# Tuning a nanobody against a YolD-like protein

The surface this nanobody covers combines one face of a helix with neighbouring strands and loops, mixing hydrophobic side chains with polar and charged ones. It belongs to a YolD-like family protein from Flavobacteriales, possibly a single domain of it.

Target sequence: MKTTTLAGTPTLIQKEDIPNLRFPKEPLQRSKDEQSILRKTLRDSMVLGNIHHRKIRIVFQDEEGIKEVRTTIWAADDRFIVLKKGVSIPVDRVVEITF

Starting nanobody: QVQLVESGGGLVQPGGSLRLSCAASGFAFDSPDVIMSGWFRQAPGQGLEAVAAIFNGDRSIYYADSVKGRFTISRDNSKNTLYLQMNSLRAEDTAVYYCAAVILIYDEEEELKLYWGQGTLVTVSS

Structure prediction before any mutation:
Amino acid sequence: MKTTTLAGTPTLIQKEDIPNLRFPKEPLQRSKDEQSILRKTLRDSMVLGNIHHRKIRIVFQDEEGIKEVRTTIWAADDRFIVLKKGVSIPVDRVVEITF
Amino acid sequence: QVQLVESGGGLVQPGGSLRLSCAASGFAFDSPDVIMSGWFRQAPGQGLEAVAAIFNGDRSIYYADSVKGRFTISRDNSKNTLYLQMNSLRAEDTAVYYCAAVILIYDEEEELKLYWGQGTLVTVSS
């Protein structure tokens, strides 16, 4: 699934660095179809992480730009993605999730 | 219906202890459909952080590095209650603590769903 992507190559970071990031409160713009696809993708990602222990690629945008992490998702809902090691990313700042 | 109800929060001095409880209804914590249950927290102006969790599949237990050695997650299946024993509390532990569970729901789509309690406030202050 892909949402609207800003220009630039994502900066790969470690999930342990996520607590140092700052996220604007403004959500990234998404169509209704993009939101439905994201919701399904998050549900699938929880299965991959919790049942199959697979890493996934999450691209997101903080105040500085586009970043990515490659890790497992432990939990997600419509507001937060909680990753391995317990750190979180706001769902409304997610650009792309790939398997 | 699935419900999670936290209790045990309050004001405590640094170095003190609290025990949080989370009573569940509508599901059993030891059910094979429960993938993960645990405690999350959110301090003012901060993101959500997982504090401790039990993964039913492999029976592993997770603790955030910031709480290892001080906090203990446990579960009493006969009371269907999840606990977080918090010792040696610090100011940075101040947050709203949430009980949560990831449960496999067998409906038309067979999906994992995340359920939250309402949260209980823990304030660590002199």

Every structure and binding outcome here is computed, and none has been checked by experiment. Numbering runs sequentially along each chain, not by an antibody scheme. Each candidate mutates the current lead, the best binder so far, and is compared with it. CDR1, CDR2 and CDR3 are the binder's variable loops.

## L114→W

Q: The starting nanobody cannot be placed reliably on the target, so L114 in CDR3 has no known partners. Does a bulkier tryptophan help?

A: Predicted binding is weaker. Placement stays uncertain, so contacts cannot explain the result.

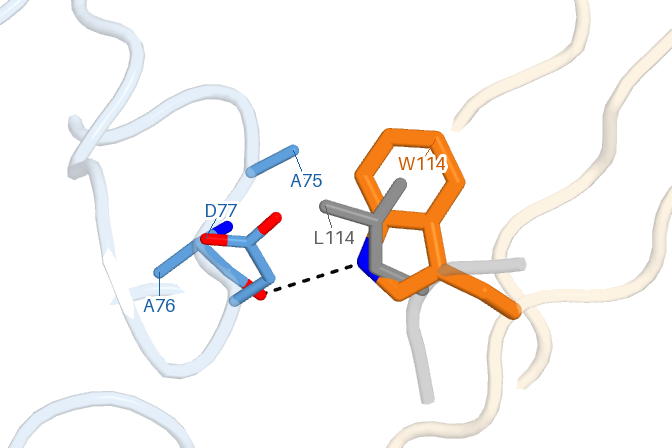
L114→W with the old side chain in gray, the new one in orange, and target A75, A76 and D77 in blue. These views use one predicted model apiece and draw its polar contacts as dashes; the text follows the consensus of the predictions, so the two can differ.

## Y62→W + K113→E

Q: Neither Y62 in CDR2 nor K113 in CDR3 has defined contacts. What comes of enlarging the ring and reversing the charge?

A: This is a better predicted binder and becomes the current lead. W62 rests against target W74, K85 and G86, while E113 grazes target R43 and M46. The broader ring may provide an anchor and the acid may suit the arginine, but their effects cannot be separated.

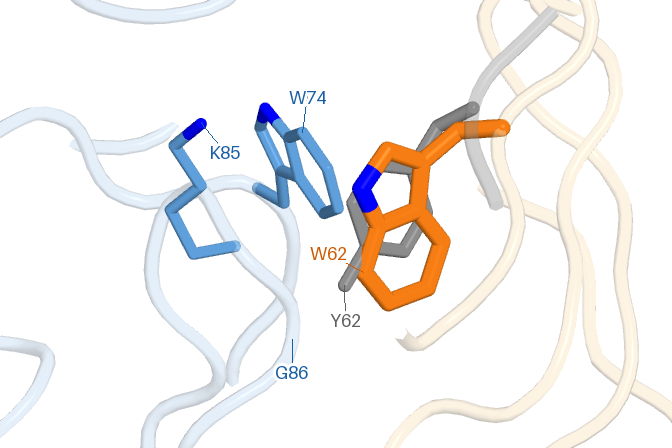
Y62→W beside target W74, K85 and G86.

## V102→A

Q: V102 in CDR3 touches target A75. What happens when it shrinks to alanine?

A: Predicted affinity is far lower, and the binder's position becomes uncertain. Valine's branched side chain probably fills space that alanine leaves empty.

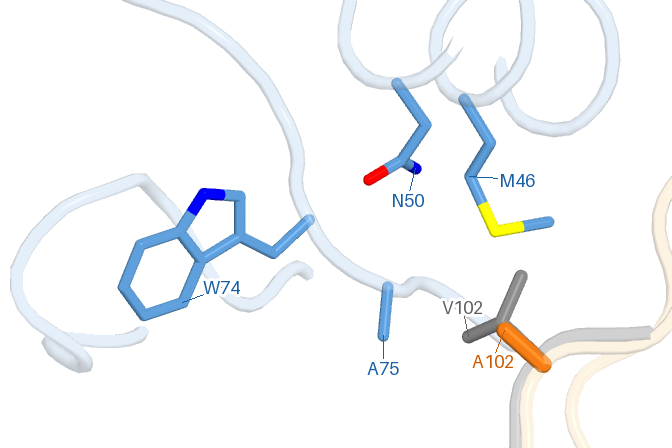
V102→A, overlaid on the earlier pose, near target W74 and A75.

## L112→D + E113→Y

Q: In CDR3, L112 lies against target M46 and V47, and E113 brushes target R43 and M46. How do aspartate and tyrosine compare?

A: The pair is predicted to weaken binding greatly, and no reliable arrangement emerges. A charge facing the hydrophobic helix surface is a plausible cause, though the tyrosine may contribute.

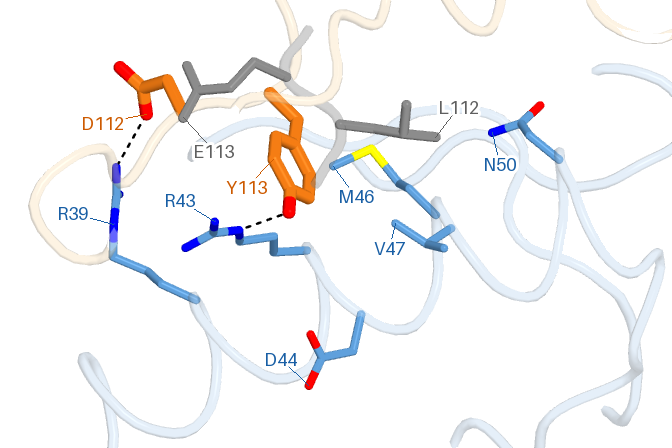
L112→D + E113→Y near target R43, M46 and V47.

## W62→Y + L112→P

Q: Binder W62 meets target W74, K85 and G86, while binder L112 meets target M46 and V47. What if tyrosine returns and proline enters CDR3?

A: The candidate is a poorer predicted binder, without a dependable placement. The smaller ring or proline's backbone constraint could be responsible.

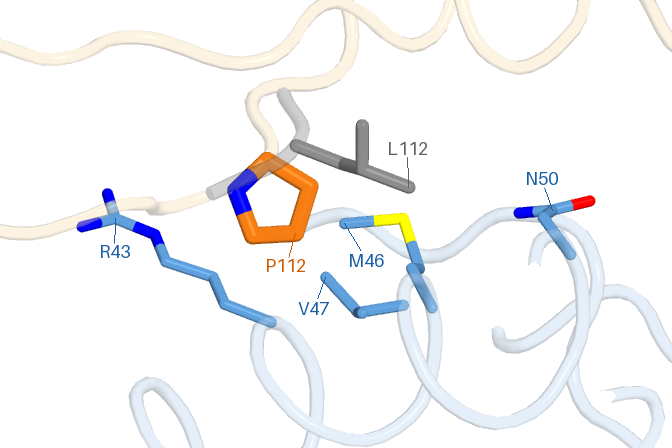
L112→P near target M46, V47 and N50.

## L112→Q + L114→W

Q: Binder L112 covers target M46 and V47, and binder L114 now sits against target A75, A76 and D77. Do glutamine and tryptophan suit these spots?

A: Predicted binding is much weaker, and the binding geometry is unresolved. A polar amide may fit the helix poorly, but this candidate alone cannot assign blame.

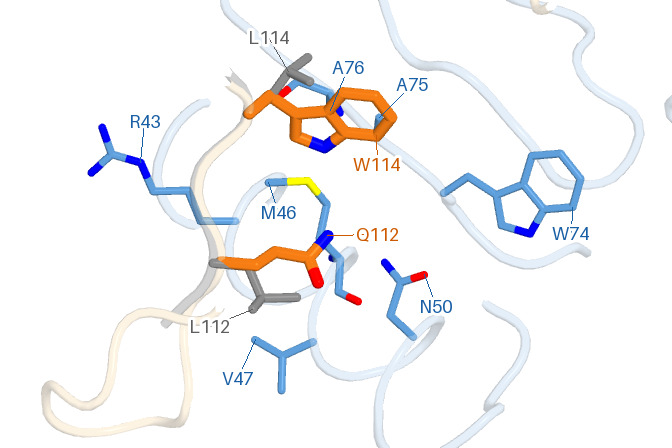
L112→Q + L114→W, overlaid on the earlier pose, near target M46, V47, A75 and A76.

## L114→W

Q: Binder L114 contacts target A75, A76 and D77. What does tryptophan alone do in the current lead?

A: It is predicted to strengthen binding greatly and is carried forward. W114 keeps those partners and adds target F80 and V82, probably burying more hydrophobic surface. This implicates L112→Q in the previous result. The same tryptophan hurt the starting design, which suggests it helps only once other residues position the binder.

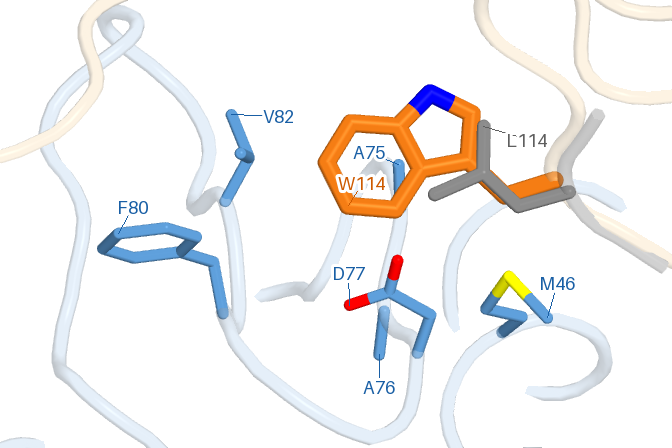
L114→W among target A75, A76, D77, F80 and V82.

## W62→E + E110→Y

Q: Binder W62 lies on target W74, K85 and G86. E110 in CDR3 touches target V47 and I51 and hydrogen-bonds to target H52. Can aromatic and acidic character trade places?

A: The result is far inferior by the score and cannot be positioned with confidence. Losing either the ring's packing or the glutamate's hydrogen bond could explain it.

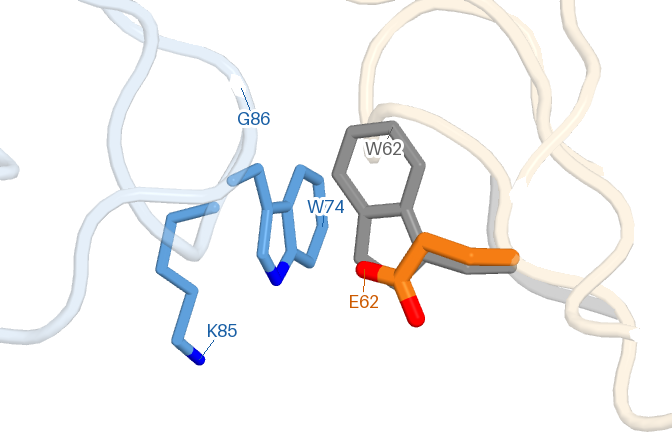
W62→E, overlaid on the earlier pose, beside target W74, K85 and G86.

## M36→H

Q: M36 in CDR1 leans on target W74. How does a polar ring fare there?

A: Predicted affinity is higher, making this the current lead. H36 still touches target W74 and adds hydrogen bonds to that residue's backbone and to target N50. Histidine can donate and accept hydrogen bonds, which likely lets it bridge strand and helix.

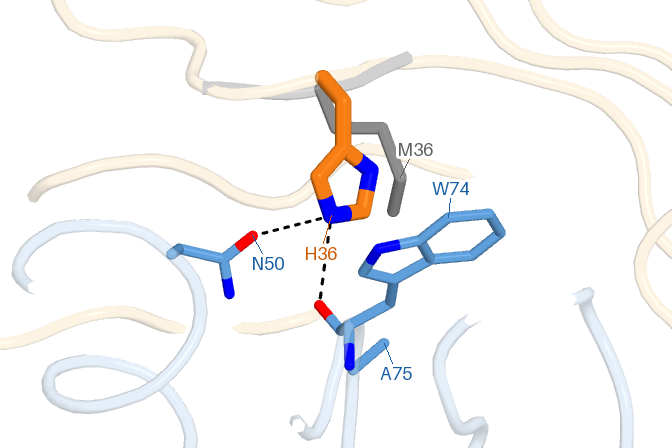
M36→H beside target N50, W74 and A75.

## L112→M + W114→L

Q: Binder L112 now touches target M46, V47 and N50, while binder W114 spans target A75, A76, D77, F80 and V82. What do methionine and leucine offer?

A: They make a much poorer predicted binder. M112 adds target I51, but L114 falls short of target F80 and V82, and the binder's framework residue W116 also loses target F80. Those losses seem to outweigh any gain on the helix.

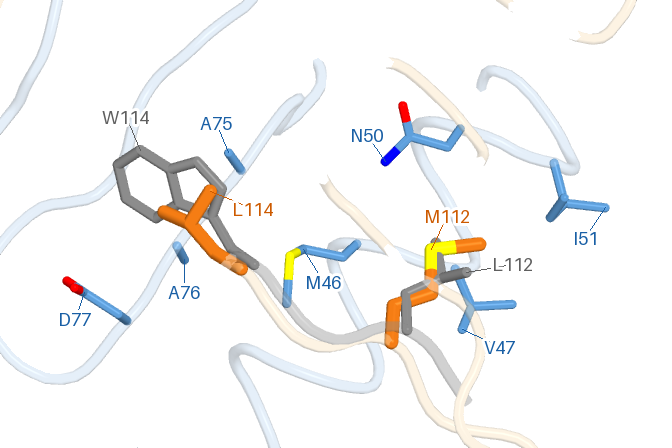
L112→M + W114→L near target M46, V47, I51, A75 and D77.

## W62→Q

Q: Binder W62 covers target W74, K85 and G86. What changes with a flexible glutamine?

A: Predicted binding is far weaker. Q62 retains only target W74, and the salt bridge between binder E111 and target R43 disappears. A broad, flat ring appears better suited to lying across lysine and glycine.

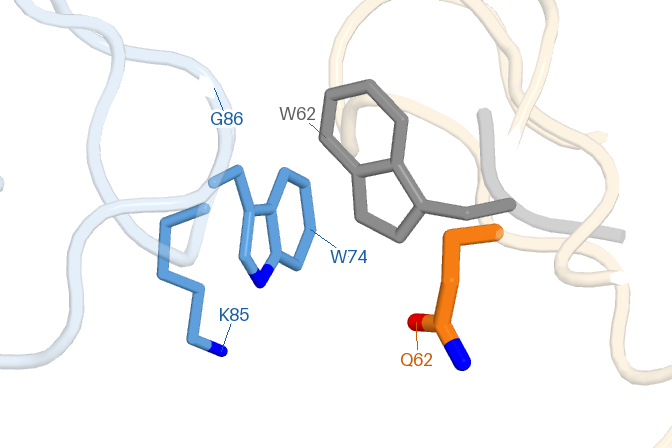
W62→Q beside target W74, K85 and G86.

## W114→I

Q: Binder W114 stretches from target A75 across to target F80 and V82. Does isoleucine, also hydrophobic, suit that patch?

A: Predicted affinity is much lower. I114 reaches only target A75. Binder V102 loses that alanine, and binder W116 loses target R79 and F80, suggesting that the tryptophan supports its neighbours' packing.

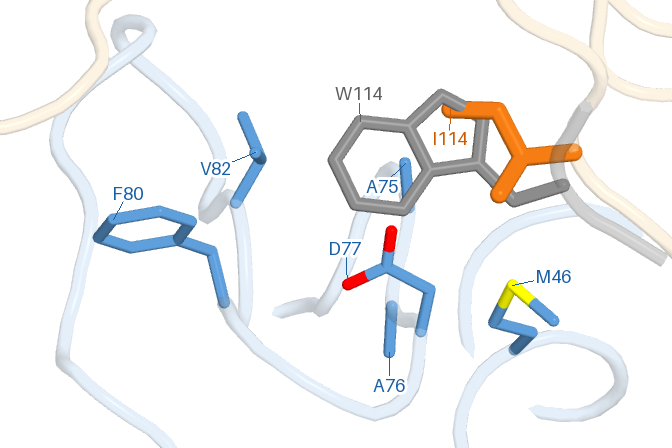
W114→I near target A75, F80 and V82.

## F55→R + L112→I

Q: F55 in CDR2 rests on target W74, and binder L112 on target M46, V47 and N50. What follows from arginine and a leucine isomer?

A: This candidate is far inferior by the score, with no trustworthy placement. Lost aromatic packing or isoleucine's branching near the backbone might be the cause.

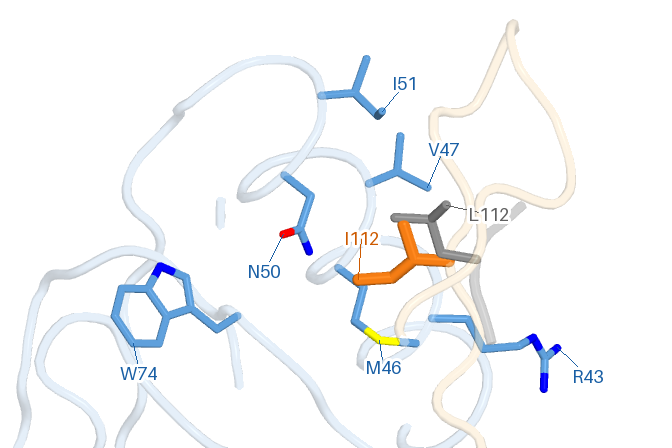
L112→I, overlaid on the earlier pose, near target M46, V47 and N50.

## E110→G + W114→L

Q: Binder E110 touches target V47 and hydrogen-bonds to target H52, while binder W114 covers the patch around target A75 and F80. What if both get smaller?

A: Together they are predicted to weaken binding sharply. G110 makes no lasting contact, and L114 keeps just target A75, A76 and D77. Binder E109 gains a salt bridge to target K40, but binder E111 comes near the like-charged target D44. Lost contacts and repulsion may both matter.

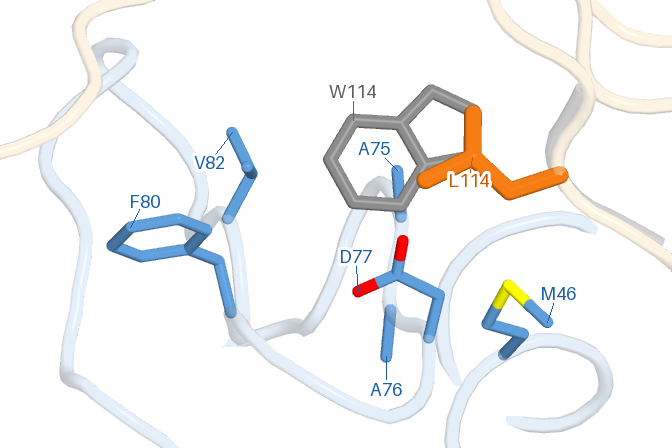
W114→L near target A75, D77, F80 and V82.

## I35→Y + W114→A

Q: I35 in CDR1 touches target N50, and binder W114 fills the patch by target F80 and V82. Does shifting bulk to CDR1 pay?

A: Predicted binding is much weaker. Y35 keeps target N50 and, like binder E110 and L112, gains target I51. However, A114 only skims target M46, A75 and A76, and binder W116 leaves target R79 and F80. Extra helix contact apparently cannot replace strand coverage.

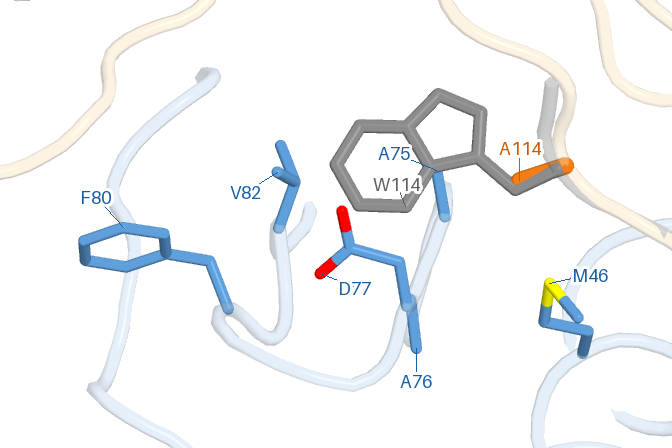
W114→A near target M46, A75, A76 and F80.

## H36→Y

Q: Binder H36 touches target W74 and hydrogen-bonds to its backbone and to target N50. How does tyrosine compare?

A: It gives a poorer predicted binder. Y36 preserves the interactions with target W74 but not the bond to target N50. Binder V102 loses target A75, and binder E111 its salt bridge. The longer side chain may nudge the interface out of alignment.

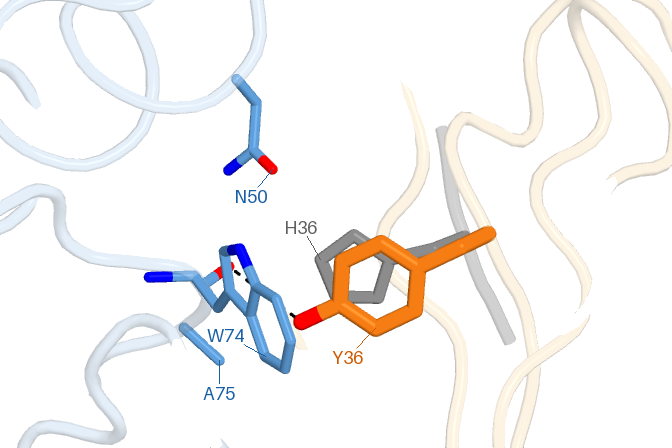
H36→Y beside target N50, W74 and A75.

## I35→S + W114→F

Q: Binder I35 meets target N50, and binder W114 extends to target F80 and V82. What about serine paired with a different aromatic ring?

A: Predicted affinity is far lower. S35 hardly reaches target N50, and binder H36 loses its hydrogen bond there. F114 holds target A75, A76 and D77, but neither it nor binder W116 contacts target F80. Either reduction in size could contribute.

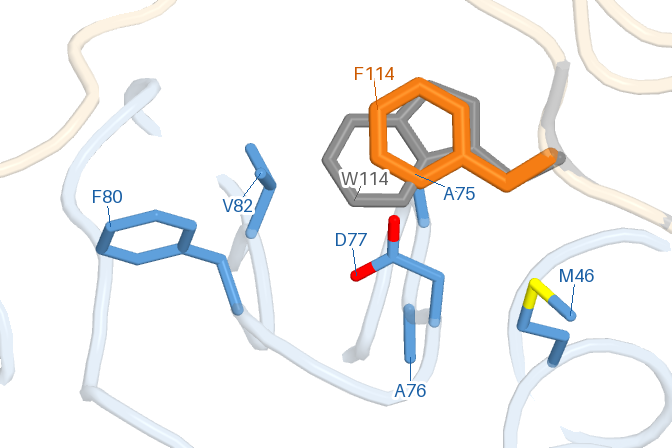
W114→F near target A75, D77, F80 and V82.

## W114→M

Q: Binder W114 lies across target A75, A76, D77, F80 and V82. Can flexible methionine adapt to this surface?

A: The mutation is predicted to weaken binding greatly. M114 touches only target A75 and A76, and binder W116 loses target R79 and F80. A slender chain seems unable to replace the wide ring.

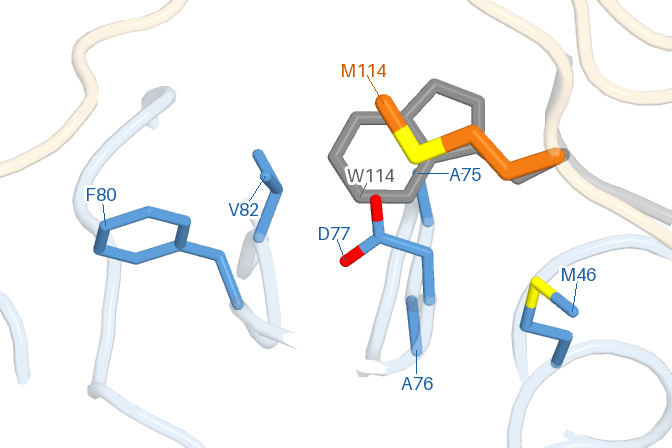
W114→M near target A75, A76, F80 and V82.

## The resulting design

The best design overall carries M36→H + Y62→W + K113→E + L114→W. It is a far better predicted binder than the starting nanobody, and its interface is modelled with confidence.

Final sequence: QVQLVESGGGLVQPGGSLRLSCAASGFAFDSPDVIHSGWFRQAPGQGLEAVAAIFNGDRSIWYADSVKGRFTISRDNSKNTLYLQMNSLRAEDTAVYYCAAVILIYDEEEELEWYWGQGTLVTVSS

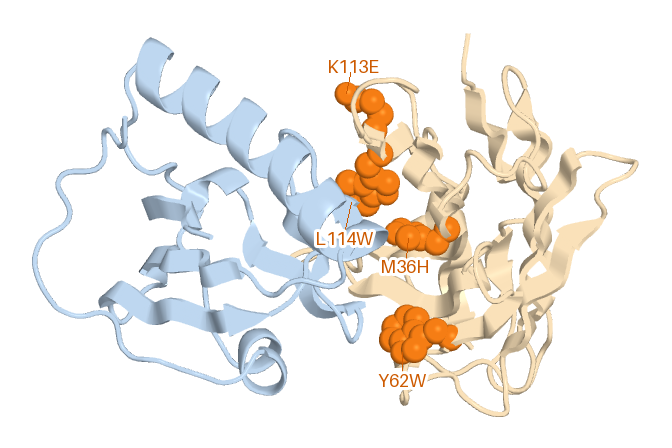
The whole final complex, with the target pale blue, the binder pale orange and the mutated side chains as orange spheres.

## What this target wants from a binder

On the target's strands, the predictions favor broad aromatic side chains: binder W114 reaching from target A75 to F80 and V82, and binder W62 over target W74, K85 and G86. They also favor valine over alanine at binder position 102, and histidine at 36 to link target N50 with the backbone of target W74. Binder F55 and framework residues F40, L48, A50 and W116 extend the interface, though none was tested alone.

Along the helix, the favored design sets binder L112 against target M46 and V47, with binder E110 hydrogen-bonded to target H52 and binder E111 paired with target R43. The evidence here is less direct, since positions 110 and 112 changed only alongside other mutations and 111 never changed.

Once the binder is seated, the predictions argue against shrinking its positions 62, 102 or 114, placing a polar side chain at 112, or trading strand coverage for more contact with the helix.